Side-chain mutations in a nanobody designed against a NifU-like protein

The target is a NifU-like protein involved in Fe-S cluster formation, from Alphaproteobacteria.

Target sequence: MNAPLYNKEILRLAASIPFQERLDSPMASVEKRSPICGSRVTVDVNIDAEGRVSELGMLVRACALGQASASLLAANIIGKTPEELAAARDSLTDWLAGGEGPPDWPGIDIFTPALPHSARHASIRLAFEAAAQAAAEARG

Starting nanobody, numbered sequentially along the chain: QVQLQESGGGLVQPGGSLRLSCAASGTISSDNLMGWYRQAPGKERELVASILGADYTFYAESVEGRFTISRDNVKNTLYLQMNSLKPEDTAMYYCRDNTFGSWGQGTQVTVSS

All structures here are predictions, and whether a mutation strengthens, weakens or maintains binding is decided by computation, not measurement.

Step 1. R96M replaces an arginine in the nanobody's CDR3 that only grazes the target's Gln20. Computed binding falls sharply, and the starting design remains the parent. The variant cannot be placed reliably on the target. So faint a contact does not explain so large a loss, and the arginine may instead help to organize CDR3.

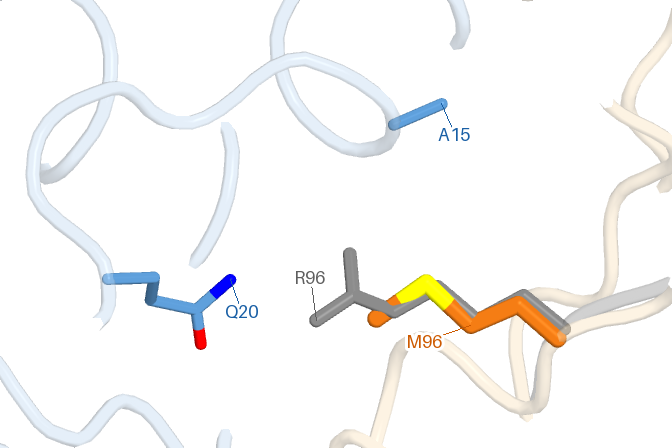
R96M near the target's Ala15 and Gln20; in the close-ups, the old side chain is gray, the new one orange and the target's residues blue. In every panel, a dashed line is a polar contact in that particular model; a bond that most other predictions lack is treated as absent in the text.

Step 2. F58Y adds a hydroxyl to a CDR2 ring that lies against Lys8 and Arg12 on a target helix. The variant ranks better and becomes the parent. Tyr58 keeps these contacts and also reaches the target's Leu11. Tyrosine plausibly suits the site because its ring can rest on the aliphatic stems of lysine and arginine while its hydroxyl tolerates their polar surroundings.

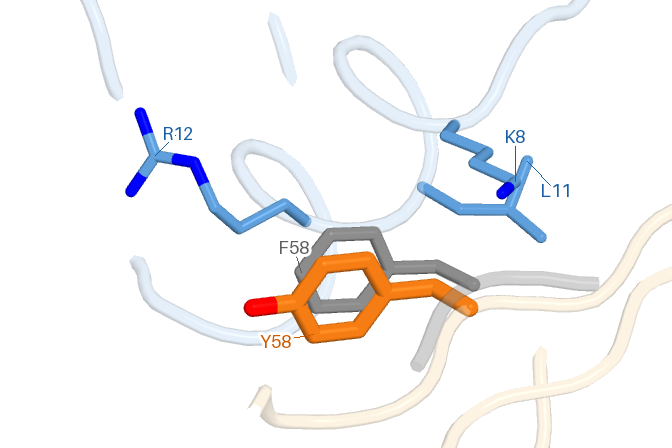
F58Y with the target's Lys8, Leu11 and Arg12.

Step 3. M34L alters a CDR1 residue that has no persistent contact with the target. A weaker binder is expected, so methionine stays. Leu34 makes no lasting contact either. The effect is presumably indirect: this position usually faces the nanobody's core, where a branched side chain could shift the neighboring Leu33.

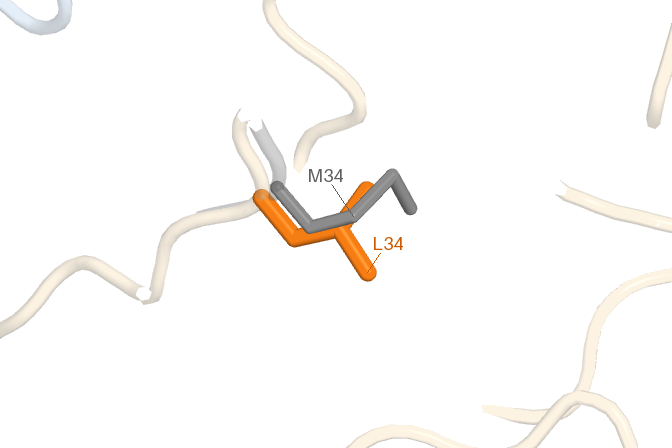
M34L, with no target residue close enough to be drawn.

Step 4. L33S shortens the CDR1 leucine that sits on the target's Leu11, Ala14 and Ala15. It ranks far worse than the parent and is dropped. No dependable model of the complex emerges. These target residues form a nonpolar face of the helix, which a small, polar serine probably cannot cover.

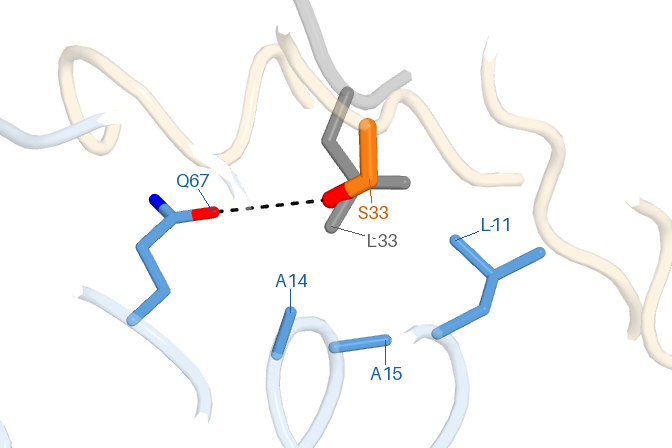
L33S with the target's Leu11, Ala14, Ala15 and Gln67.

Step 5. L33F and Y58E are made together, enlarging the residue on the target's Leu11, Ala14 and Ala15 and putting an acid in place of the ring on its Lys8, Leu11 and Arg12. Computed binding goes down steeply, and neither mutation is kept. The variant's placement is uncertain. Glutamate might seem a natural partner for lysine and arginine, but it gives up the ring's broad surface. This step alone cannot divide the blame between the mutations.

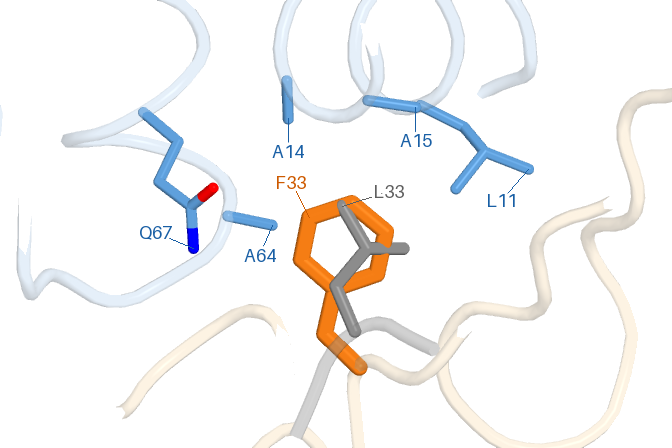
L33F with the target's Leu11, Ala14, Ala15, Ala64 and Gln67.

Step 6. F100Y adds a hydroxyl to the CDR3 phenylalanine resting on Arg61, in a strand of the target. The ranking is essentially unchanged, and the parent stands. Tyr100 only brushes Arg61, while the nanobody's Tyr37 gains nonpolar contact with the target's Ala15. Either these changes offset each other or close contact with Arg61 matters little.

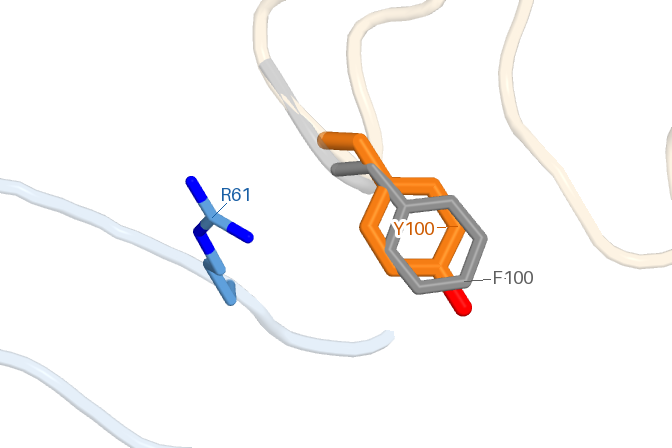
F100Y with the target's Arg61.

Step 7. Y58H puts a smaller ring in place of the nanobody tyrosine that meets the target's Lys8, Leu11 and Arg12. The variant is expected to be a much weaker binder, and Tyr58 is retained. Its position on the target is left unresolved. Aromaticity alone seems insufficient: histidine is more polar than phenylalanine or tyrosine and offers less surface to the target's long side chains.

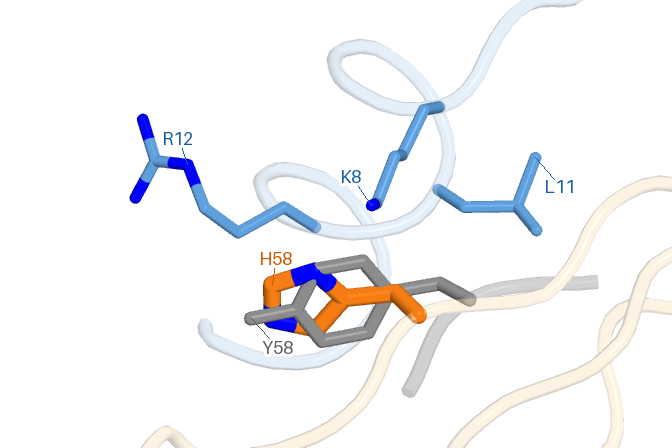
Y58H with the target's Lys8, Leu11 and Arg12.

Step 8. T57S removes a methyl group from a CDR2 residue in marginal contact with the target's Lys8 and Leu11. Computed binding holds steady, and the mutation is not adopted. Ser57 is just as peripheral, which suggests that the methyl contributes little. The nanobody's Ser50 gains a hydrogen bond to the backbone of the target's Leu11, without evident benefit.

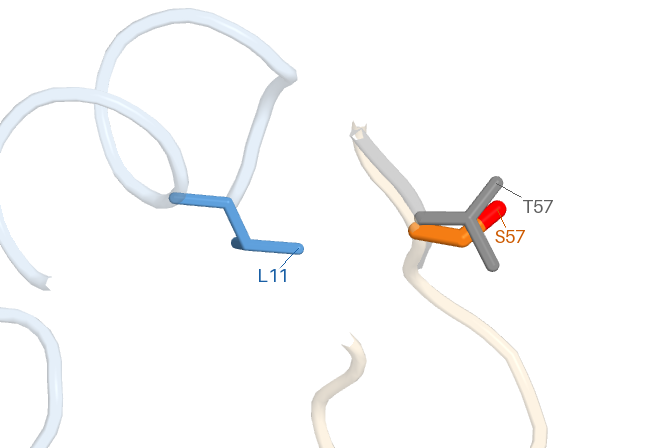
T57S with the target's Leu11.

Step 9. N98D and T99E place adjacent acids in CDR3. Asn98 lies on the target's Ala15, and Thr99 skims its Val60, Arg61, Ala62 and Gln67. The pair ranks far worse and is discarded. No binding arrangement is predicted with confidence. Although Arg61 offers a positive charge, much of this surface is uncharged, so burying carboxylates here may be costly. Either mutation, or both, could be responsible.

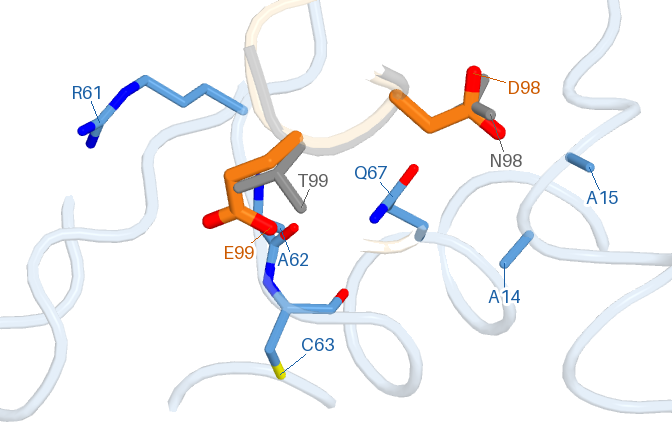
N98D and T99E, with the variant laid onto the parent's pose, beside the target's Ala14, Ala15, Arg61, Ala62, Cys63 and Gln67.

Step 10. Y56F takes the hydroxyl from a CDR2 tyrosine that leans on the target's Tyr6 and Leu11. Computed binding goes down, and the parent keeps its tyrosine. Phe56 touches the same residues, and the nanobody's Tyr37 gains nonpolar contact with the target's Ala15. The contacts therefore do not account for the loss.

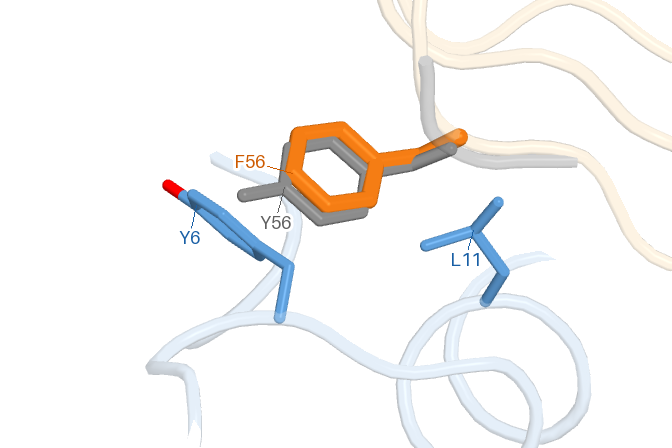
Y56F with the target's Tyr6 and Leu11.

Step 11. S50T adds a methyl to a CDR2 serine that just reaches the target's Leu11 and Ala15, while F100L replaces the CDR3 ring on the target's Arg61. The double mutant is expected to be a stronger binder and becomes the parent. Thr50 now sits snugly against Leu11 and Ala15, whereas Leu100 makes only light contact with Arg61. Filling a small gap over the nonpolar helix face is a plausible explanation, but neither mutation is tested alone, so the gain belongs to the pair.

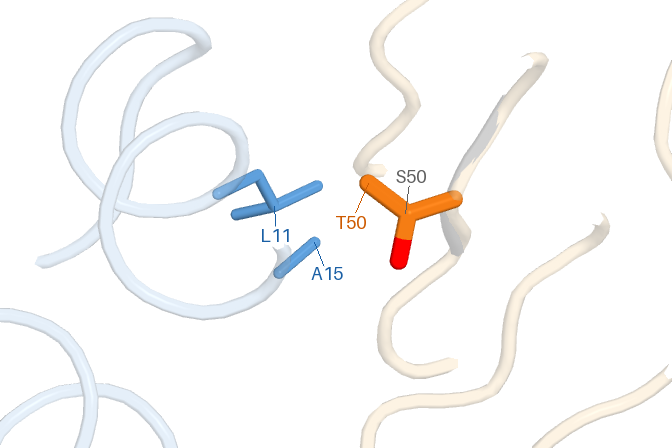
S50T with the target's Leu11 and Ala15.

Step 12. Y56L and T57A change neighbors in CDR2: the tyrosine on the target's Tyr6 and Leu11, and the threonine that grazes its Lys8 and Leu11. The variant ranks level with the parent and is not carried forward. Leu56 keeps the tyrosine's partners and adds the target's Asn7, while Ala57 stays marginal. The salt bridge between the nanobody's Glu64 and the target's Lys8 is lost, so gains and losses may cancel. At least alongside Ala57, position 56 needs neither a ring nor a hydroxyl, which leaves the result for Phe56 without a simple explanation.

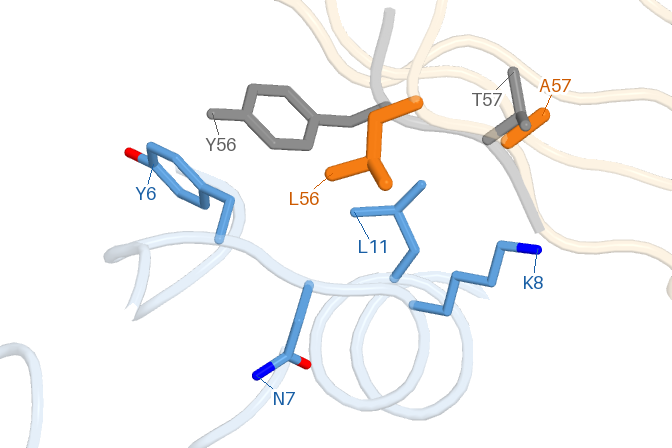
Y56L and T57A with the target's Tyr6, Asn7, Lys8 and Leu11.

Step 13. L33F, now on its own, enlarges the nanobody leucine covering the target's Leu11, Ala14 and Ala15. It ranks worse, and leucine is kept. Phe33 still meets the alanines and reaches the target's Ala64, but loses Leu11. The ring apparently fits this spot less well than a branched aliphatic chain. The loss is milder than in step 5, which suggests that Y58E added to the damage there, although the parents differ.

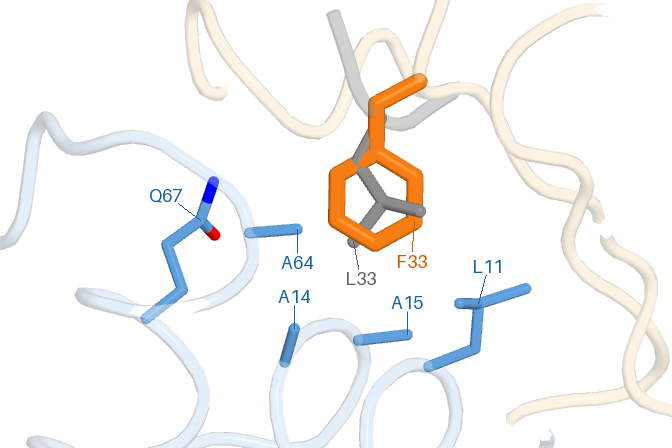
L33F with the target's Leu11, Ala14, Ala15, Ala64 and Gln67.

Step 14. I51M changes a CDR2 isoleucine that has only slight contact with the target's Leu11. Computed binding shows no appreciable change, so the parent is unaltered. Met51 touches Leu11 just as lightly. This side chain probably points mainly into the nanobody, where either hydrophobic residue can serve.

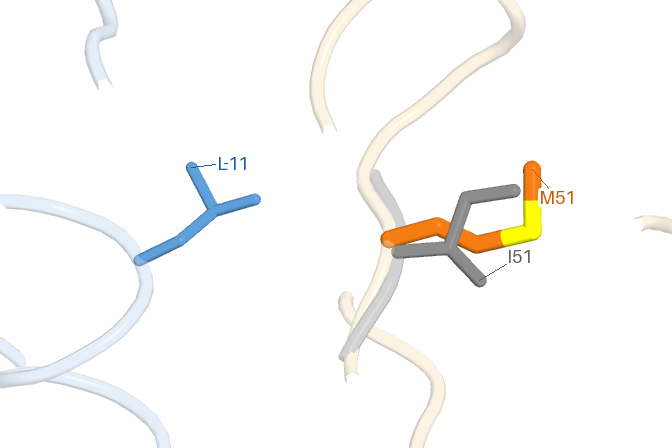
I51M with the target's Leu11.

Step 15. L52K and Y58R bring positive charges into CDR2. In the current parent, Leu52 lies against the target's Tyr6 and Leu11, and Tyr58 against its Lys8 and Arg12. A much weaker binder is predicted, and both mutations are set aside. The complex can no longer be modelled reliably. Lys52 would bring a charge to a hydrophobic patch and Arg58 would face like charges, but their separate effects are unknown.

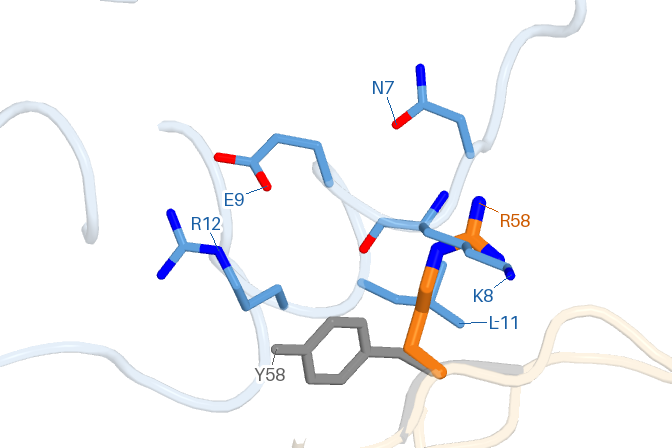
Y58R, with the variant laid onto the parent's pose, beside the target's Asn7, Lys8, Glu9, Leu11 and Arg12.

Step 16. R96Y and N98E alter CDR3, where Arg96 grazes the target's Gln20 and Asn98 now only skirts its Ala15 and Gln67. Computed binding drops heavily, leaving the parent in place. The variant finds no well-defined position on the target. The result echoes the removal of Arg96 in step 1 and the acids added in step 9, so either change could suffice. The light contacts alone do not explain it.

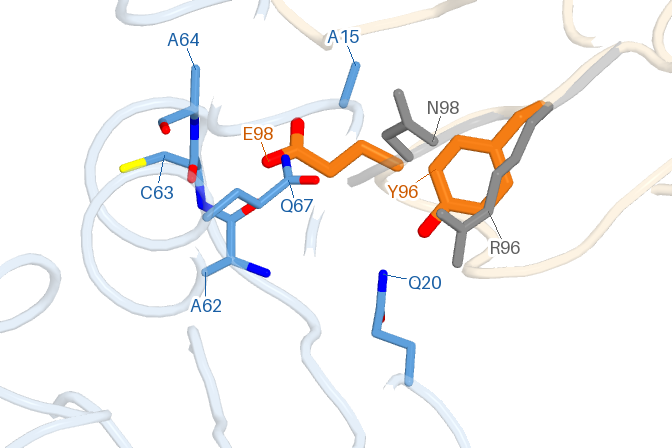
N98E and R96Y, with the variant laid onto the parent's pose, beside the target's Ala15, Gln20, Ala62, Cys63, Ala64 and Gln67.

Step 17. L33K puts a lysine in place of the nanobody leucine on the target's Leu11, Ala14 and Ala15. It ranks far below the parent and is not kept. No trustworthy complex is obtained. Lysine has a long aliphatic stem, but its charged tip is probably ill suited to this nonpolar face. Serine, phenylalanine and lysine all trail leucine here, suggesting that both hydrophobicity and shape matter.

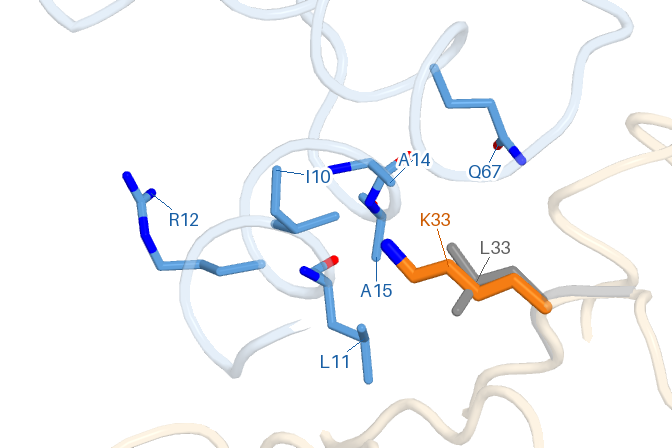
L33K, with the variant laid onto the parent's pose, beside the target's Ile10, Leu11, Arg12, Ala14, Ala15 and Gln67.

The best design is the one from step 11, carrying S50T, F58Y and F100L. It ranks far better than the start, and its interface is predicted with confidence.

Final sequence: QVQLQESGGGLVQPGGSLRLSCAASGTISSDNLMGWYRQAPGKERELVATILGADYTYYAESVEGRFTISRDNVKNTLYLQMNSLKPEDTAMYYCRDNTLGSWGQGTQVTVSS

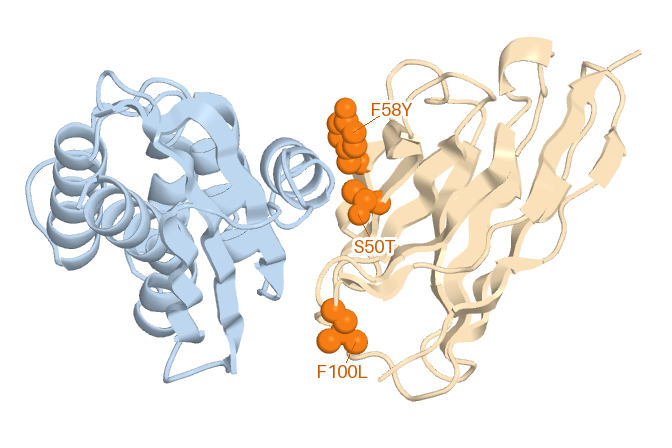
The whole final complex, with the target in pale blue, the nanobody in pale orange and the side chains that differ from the start as orange spheres.

The predictions favor a binder that covers the nonpolar helix face formed by the target's Leu11, Ala14 and Ala15 with well-fitted, uncharged side chains. On the nanobody, this means leucine at 33 and, as tested together with Leu100, threonine at 50. Leu52 and Tyr56 extend the cover from Leu11 to the target's Tyr6; at 56, leucine is tolerated alongside Ala57, but phenylalanine is disfavored. Position 58 prefers a large aromatic ring, tyrosine above phenylalanine, against the target's Lys8 and Arg12.

Other modelled contacts surround this core. The nanobody's Leu47 rests on the target's Ala15, Tyr37 hydrogen-bonds to the backbone of that alanine, Thr99 hydrogen-bonds to the target's Gln67, and the nanobody's Glu64 pairs with the target's Lys8. None of these nanobody residues is mutated alone, so their individual worth is uncertain. Nanobody positions 51, 57 and 100 appear tolerant of modest changes, whereas Met34 and Arg96 are best retained despite little or no direct contact. The predictions argue against polar or bulkier residues at 33 and histidine at 58, and, on the evidence of paired mutations only, against charges at 52 and 58 or acids at 98 and 99.